Scientist: How does the starting minibinder sit on its target, PTS sugar transporter subunit IIA from Deferribacterales?

Target sequence: MNLSDYIDGERVILSLSSQDKDSAIREMVSFLDGKNALSDAESALKALFEREKLGSTGVGEEIAIPHAKLAIDDLVMLMAFSEGLPFQSADGKDVKILFLVLAPEKQMNLHLKTLAKISRLVKATDFRDRVLGAKSAQEVCLILREEEQKL

Starting design: SPLTEGQKQFVEAVIKIIEPDFELYMKHVDRLGREDGLNDEEIEKAKKSDRKFTKELLEELRAEL

Predicted starting complex, target first:
Amino acid sequence: MNLSDYIDGERVILSLSSQDKDSAIREMVSFLDGKNALSDAESALKALFEREKLGSTGVGEEIAIPHAKLAIDDLVMLMAFSEGLPFQSADGKDVKILFLVLAPEKQMNLHLKTLAKISRLVKATDFRDRVLGAKSAQEVCLILREEEQKL
Amino acid sequence: SPLTEGQKQFVEAVIKIIEPDFELYMKHVDRLGREDGLNDEEIEKAKKSDRKFTKELLEELRAEL
């Protein structure tokens, strides 16, 4: 699977207006709902908050991967950016890059492969450094495609 | 290229997310299997396969550290 197949120019929020974790998650779900990417925005939001209660999805390096499993058939993904968002991350740093991942509940392997793919992208490429300088959703998508092809 | 300390912490944090995600899935796997028409024996086989997959994925991620 390729992350660039799920994140196109309509799946990027270049600058979140929210200033805390809960508001950011609501803003991202609202954005996807406005793009008709969700069959049930309230169910998605509830699942995301329930997953966050198990422990923060802020994974360090200024990255968070808020995620949940839903009764859907395929992945729904979104990238969002912030100047610095408190997220109770593993390394104590604020978050600048968010990958929202909504995965099919019946395909646990797809969910875990997606998390592992994001990990490889960040650690094995220049993705993080390049994408923080991006000026448009289209530039984010180009960087994602280019860096993912190096894996 | 060797990982930086920050990159190692990031990979470790991703690994530590996967465990509760898998445990939550395991709480629902019986229901999900019955919704797909699986019997108890088929569900237990699926659980074993899912545990093996998750163990192997974590080993791959840890090997990169």

Colleague: Every structure and every gain, loss or tie here is computed rather than measured. The binder uses two helices. On helix 1, Phe10, Ala13, Val14 and Ile17 gather around the target's Val59, while Asp21 meets a polar cluster formed by the target's Arg51, His67, Lys69 and His111. Helix 2 lays Phe53, Thr54 and Leu57 against target Leu112, and its Glu60 and Glu64 pair with the target's Arg120 and Lys123. This design is the running best until a variant beats it, and each step builds on the running best.

Scientist: If F10N were adopted, would it be worth keeping for binding?

Colleague: Not especially; predicted binding barely changes, so Phe10 stays. Its ring rests on the target's Val59, Glu61, Ile63, Ser119 and Val122. Asparagine instead hydrogen-bonds to Ser119 and the Val59 backbone, which may make up for the lost packing.

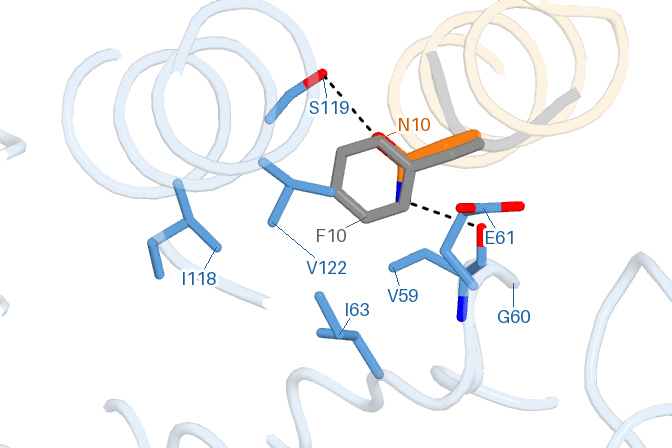
F10N beside target Val59, Ser119 and Val122, with the old side chain gray, the new one orange and target residues blue. These views use one predicted model apiece and draw its polar contacts as dashes; the description keeps to bonds found in a majority of the models.

Scientist: What's the binding verdict on D21P?

Colleague: Unfavorable: much weaker predicted binding. Asp21 forms a salt bridge with target Arg51 and hydrogen bonds to the target's His67, His111 and Lys69 backbone. Proline keeps no lasting contact and, lacking a backbone NH, may also distort helix 1. The binder's Ile17 and Phe22 each lose some packing too.

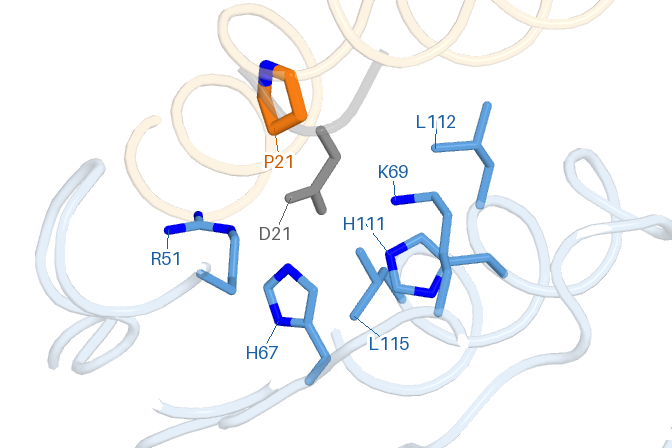
D21P among target Arg51, His67, Lys69 and His111.

Scientist: Is the L57F variant worse at binding than the running best?

Colleague: Yes, it is predicted to be worse. Both side chains lie against the target's Leu112 and Ala116, but with phenylalanine, binder Phe53 leaves target Lys113 and binder Glu60 loses its bridge to target Arg120. The bulkier ring may shift how helix 2 sits.

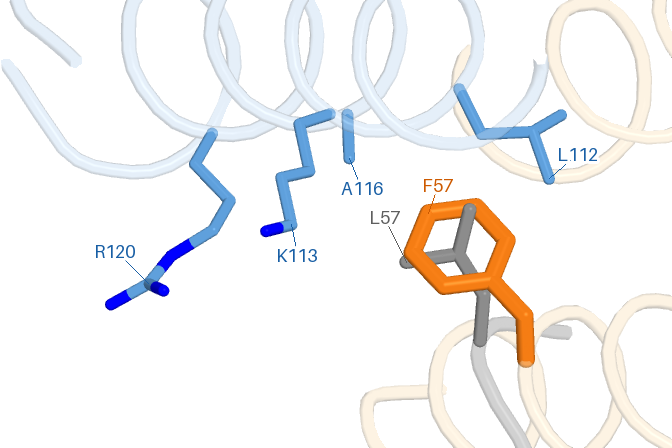
L57F near target Leu112, Lys113, Ala116 and Arg120.

Scientist: F53D with E64I: good idea or bad idea for binding?

Colleague: Bad idea; modelled binding drops. Phe53 covers the target's Asn109, Leu112 and Lys113, whereas aspartate finds no stable partner. Ile64 still touches target Lys123 but cannot form glutamate's salt bridge. Either loss, or both, could be responsible.

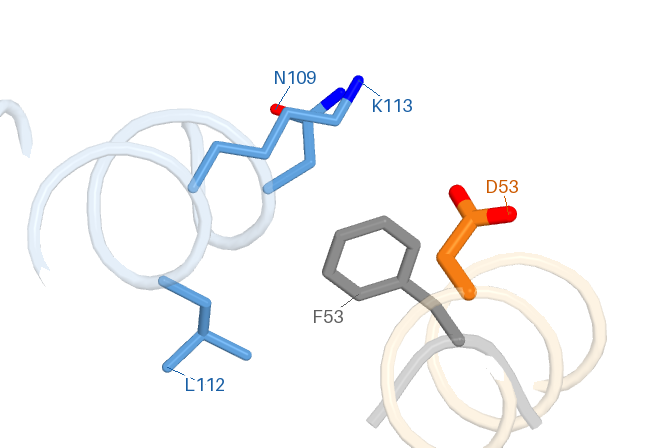
F53D beside target Asn109, Leu112 and Lys113.

Scientist: Does the D21Y substitution tend to improve or spoil binding?

Colleague: It is predicted to spoil it badly. Aspartate's network around target Arg51 and His67 has no counterpart to inspect, because this variant cannot be placed reliably on the target. A large, uncharged ring plausibly suits that cluster poorly.

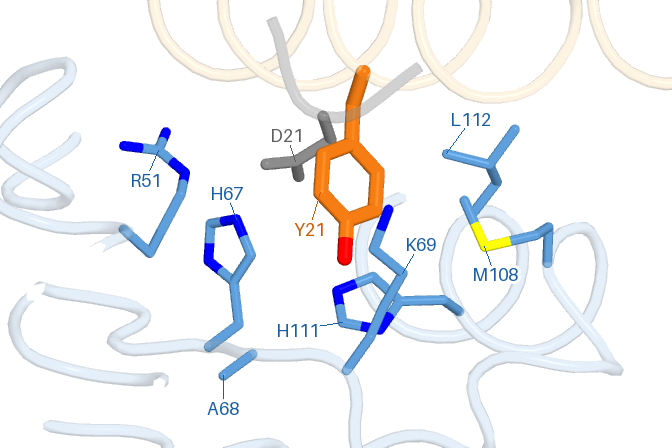
D21Y with target Arg51, His67, Lys69 and His111.

Scientist: Does binding get worse or better with F53S and E64Y together?

Colleague: Worse, the predictions say. Serine trades Phe53's broad packing for a hydrogen bond to target Asn109. Tyr64 leans on target Lys123 without the salt bridge that Glu64 makes. Again the two effects cannot be separated.

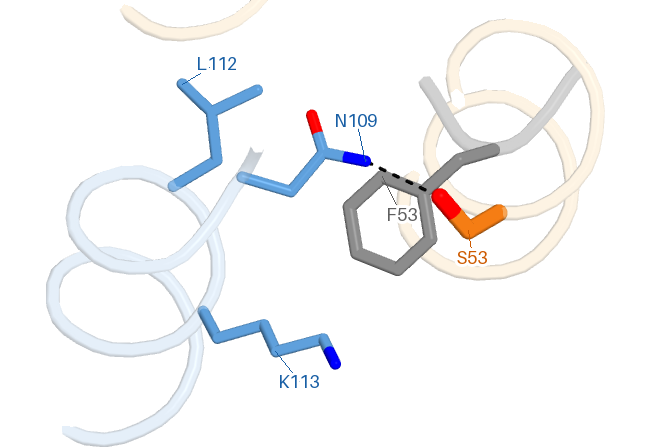
F53S beside target Asn109, Leu112 and Lys113.

Scientist: Would I17P be worth keeping for binding purposes?

Colleague: No, predicted binding declines sharply. Ile17 nestles against the target's Thr57, Val59 and His67; with proline, no trustworthy bound arrangement emerges. Proline probably both removes that packing and disrupts the middle of helix 1.

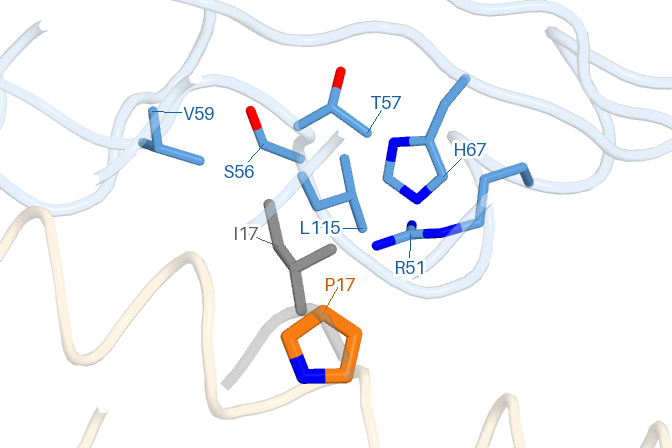
I17P near target Thr57, Val59 and His67.

Scientist: What's the verdict on L57Y?

Colleague: Unfavorable: weaker computed binding. Tyrosine keeps leucine's contact with target Ala116 and hydrogen-bonds to its backbone, but gives up target Leu112. Both aromatic replacements also cost binder Asp21 its bond to the target's Lys69 backbone, suggesting that a ring here disturbs the fit well beyond its neighbors.

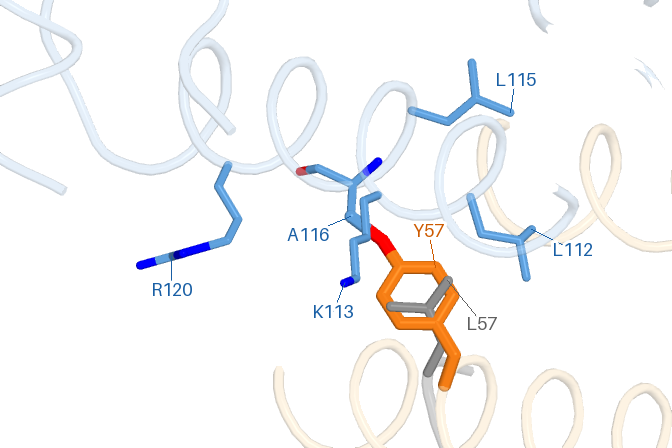
L57Y near target Leu112, Ala116 and Arg120.

Scientist: Is D21E worse at binding than the running best?

Colleague: No, it is predicted to be better, and it becomes the running best. Glutamate keeps aspartate's salt bridge to target Arg51 and hydrogen bonds to the target's His67 and His111. Its packing moves from His111 to His67, and the Lys69 backbone bond goes. The extra methylene may let the same charge reach the cluster more comfortably. Elsewhere, binder Asp50 gains a hydrogen bond to target Asn109, and binder Phe53 comes off target Leu112.

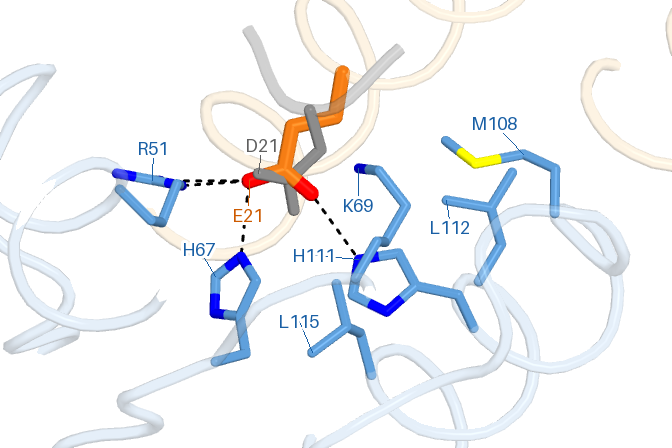
D21E among target Arg51, His67, Lys69 and His111.

Scientist: And F10M, good idea or bad?

Colleague: Good idea; predicted affinity rises, and Met10 is carried forward with Glu21. Like phenylalanine, it touches the target's Val59, Glu61, Ser119 and Val122, but it exchanges Ile63 for Lys123. A flexible nonpolar chain may follow this surface better than a rigid ring. Binder Gln7 now also meets target Lys123, and binder Glu64 adds a bridge to target Arg120.

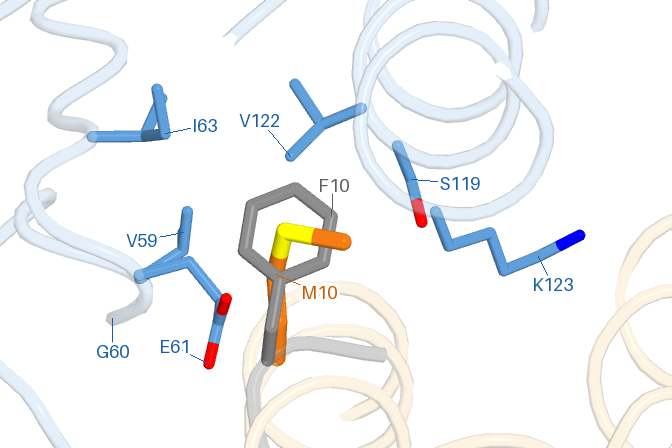
F10M against target Val59, Glu61, Ser119, Val122 and Lys123.

Scientist: Do Q9I and P20L together tend to improve or spoil binding?

Colleague: They are predicted to improve it greatly, and both join the running best. Gln9 only grazes the target's Val59 and Asp91, whereas isoleucine settles onto its Ala90 and Asp91. Pro20 has no persistent contact, and leucine merely brushes the target's Arg51 and Leu54, but replacing a proline may steady helix 1. Binder Ile18 also gains packing with the target's Leu115 and Ala116. This step cannot divide the credit between the substitutions.

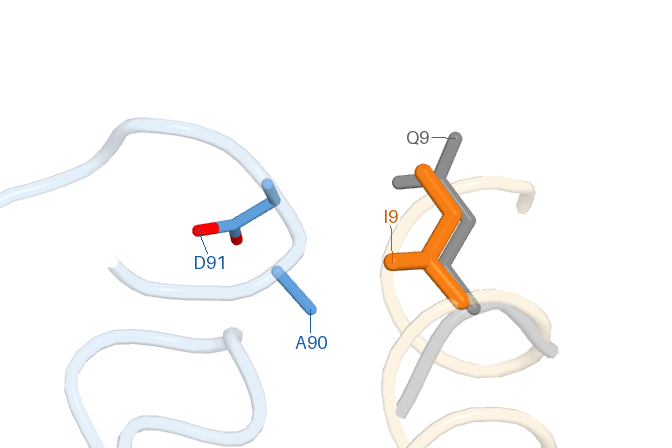
Q9I beside target Ala90 and Asp91.

Scientist: Does binding get worse or better with I9Q plus M10E?

Colleague: Most likely neither, by prediction, so Ile9 and Met10 stay. Glutamine returns from packing on the target's Ala90 and Asp91 to a glancing contact. Glu10 covers less than methionine, but still touches the target's Val59 and Ser119 and hydrogen-bonds to the latter. The tie hints that Leu20 matters in the preceding gain, although Glu10 could be offsetting the loss of Ile9.

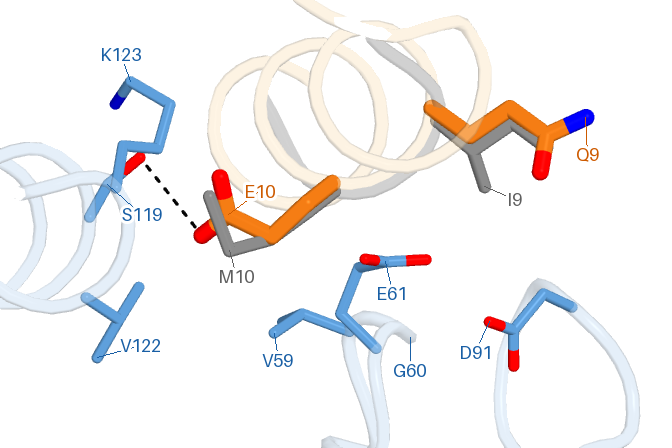
M10E and I9Q near target Val59, Asp91 and Ser119.

Scientist: If T54L were adopted, would it be worth keeping?

Colleague: Not especially; expected binding hardly moves, and the binder keeps Thr54. Threonine sits against target Leu112, which leucine only skims. The binder's Phe22 and Phe53 pick up Leu112 while its Leu57 loses target Ala116, so the changes may cancel.

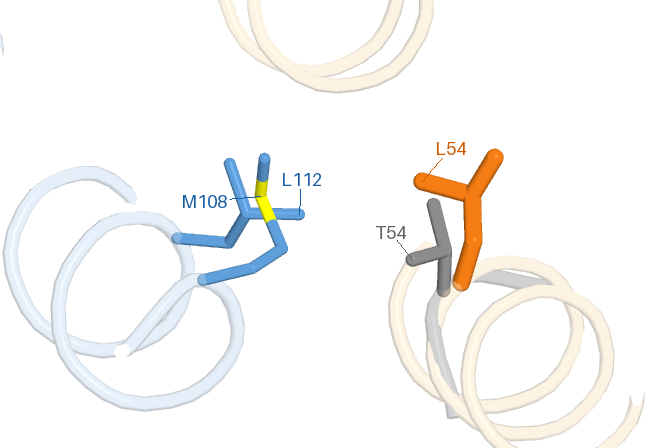
T54L near target Met108 and Leu112.

Scientist: What's the binding verdict on E12R with V29I?

Colleague: Indifferent: no real predicted change, and neither is kept. These helix 1 positions have no sustained contact with the target before or after, which probably explains why even a charge reversal matters so little.

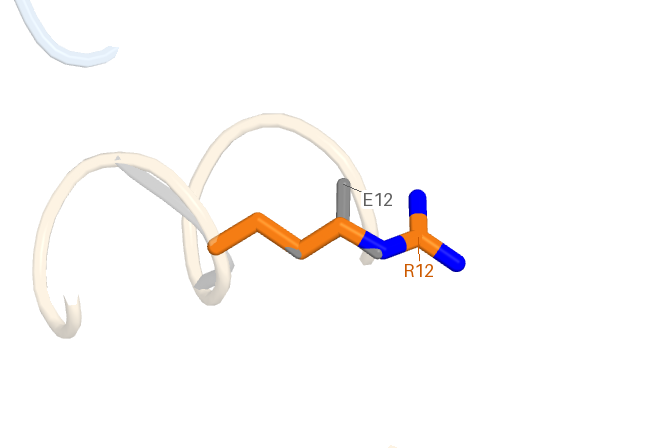
E12R, with no target residue close enough to be drawn.

Scientist: Is Y25F worse at binding than the running best?

Colleague: No, it is computed to be about equivalent, so Tyr25 stays. Either ring lies on target Met108, suggesting that the hydroxyl contributes little.

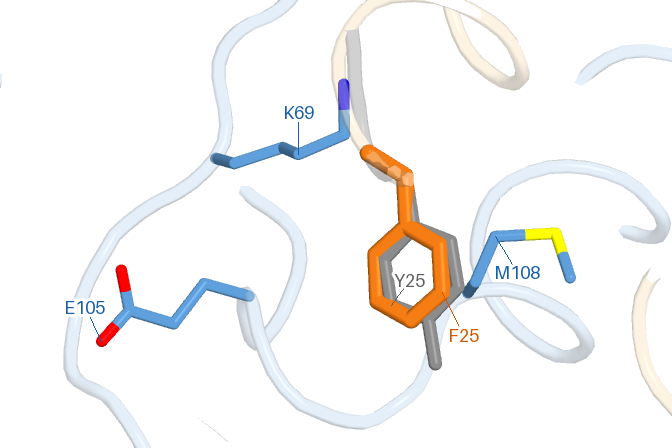
Y25F near target Lys69, Glu105 and Met108.

Scientist: Y25D, then: good idea or bad?

Colleague: Bad idea; predicted binding drops. Aspartate still touches target Met108 and even adds a salt bridge to target Lys69, while binder Ile17 loses target His67. Since phenylalanine is tolerated, the ring apparently supplies something that a new charge pair cannot replace.

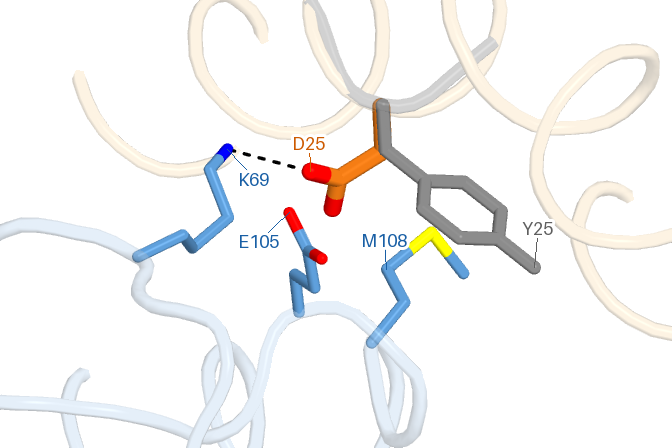
Y25D near target Lys69, Glu105 and Met108.

Scientist: Does the F53T substitution tend to improve or spoil binding?

Colleague: It seems to do neither in the predictions, so Phe53 remains. Threonine replaces packing on the target's Asn109 and Lys113 with a hydrogen bond to Asn109. Binder Phe22 reaches target Leu112 and binder Leu57 reaches target Lys113, perhaps compensating. That raises suspicion of the Glu64 changes in the earlier pairs, though those involve a different background and different residues at 53.

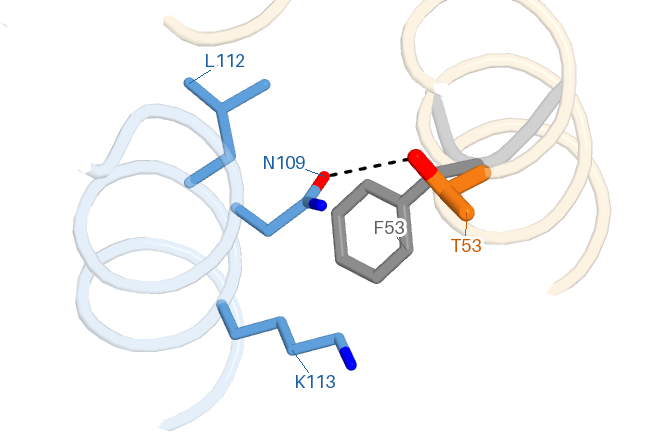
F53T beside target Asn109, Leu112 and Lys113.

Scientist: Does binding get worse or better with I9F?

Colleague: Most likely neither; modelled binding holds steady, and Ile9 stays. Phenylalanine rests on the target's Ala90 and Asp91 just as isoleucine does, so extra bulk seems to offer no advantage there.

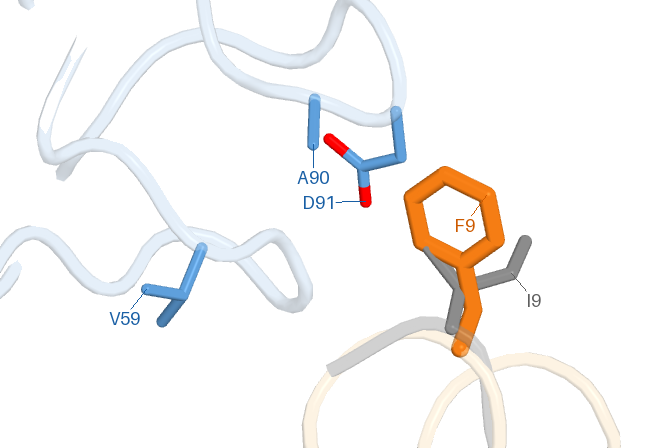
I9F near target Val59, Ala90 and Asp91.

Scientist: Which design comes out best overall?

Colleague: The one carrying Q9I, F10M, P20L and D21E. It is predicted to bind far better than the start, with a confidently modelled interface.

Its sequence: SPLTEGQKIMVEAVIKIIELEFELYMKHVDRLGREDGLNDEEIEKAKKSDRKFTKELLEELRAEL

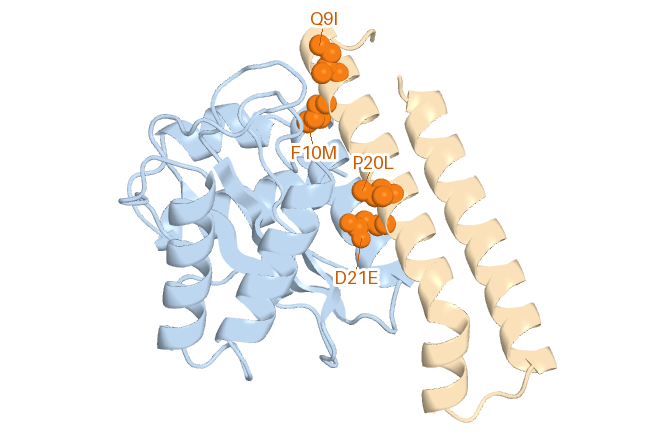
The whole final complex, with the target pale blue, the binder pale orange and side chains that differ from the start as orange spheres.

Scientist: So what does this target want from a binder?

Colleague: The predictions favor an acid at binder position 21, glutamate over aspartate, facing the target's Arg51, His67, Lys69 and His111. Nearby, they favor a nonpolar face on helix 1: Met10 by the target's Val59 and Ser119, Ile17 on target His67, and an aromatic ring at 25 on target Met108. Position 10 also appears to tolerate polar side chains that hydrogen-bond to Ser119. The binder's Ile9 and Leu20 are favored as a pair, with phenylalanine serving about equally at 9.

On helix 2, they favor leucine over an aromatic ring at 57, against the target's Leu112 and Ala116. Position 53 accepts threonine, but losing both its ring and the Glu64 bridge to target Lys123 is disfavored. The largest predicted penalties come from proline at binder position 17 or 21 and tyrosine at 21. Avoid giving up well-fitted packing just to add a polar bond, as Tyr57 and Asp25 each gain one and still weaken predicted binding.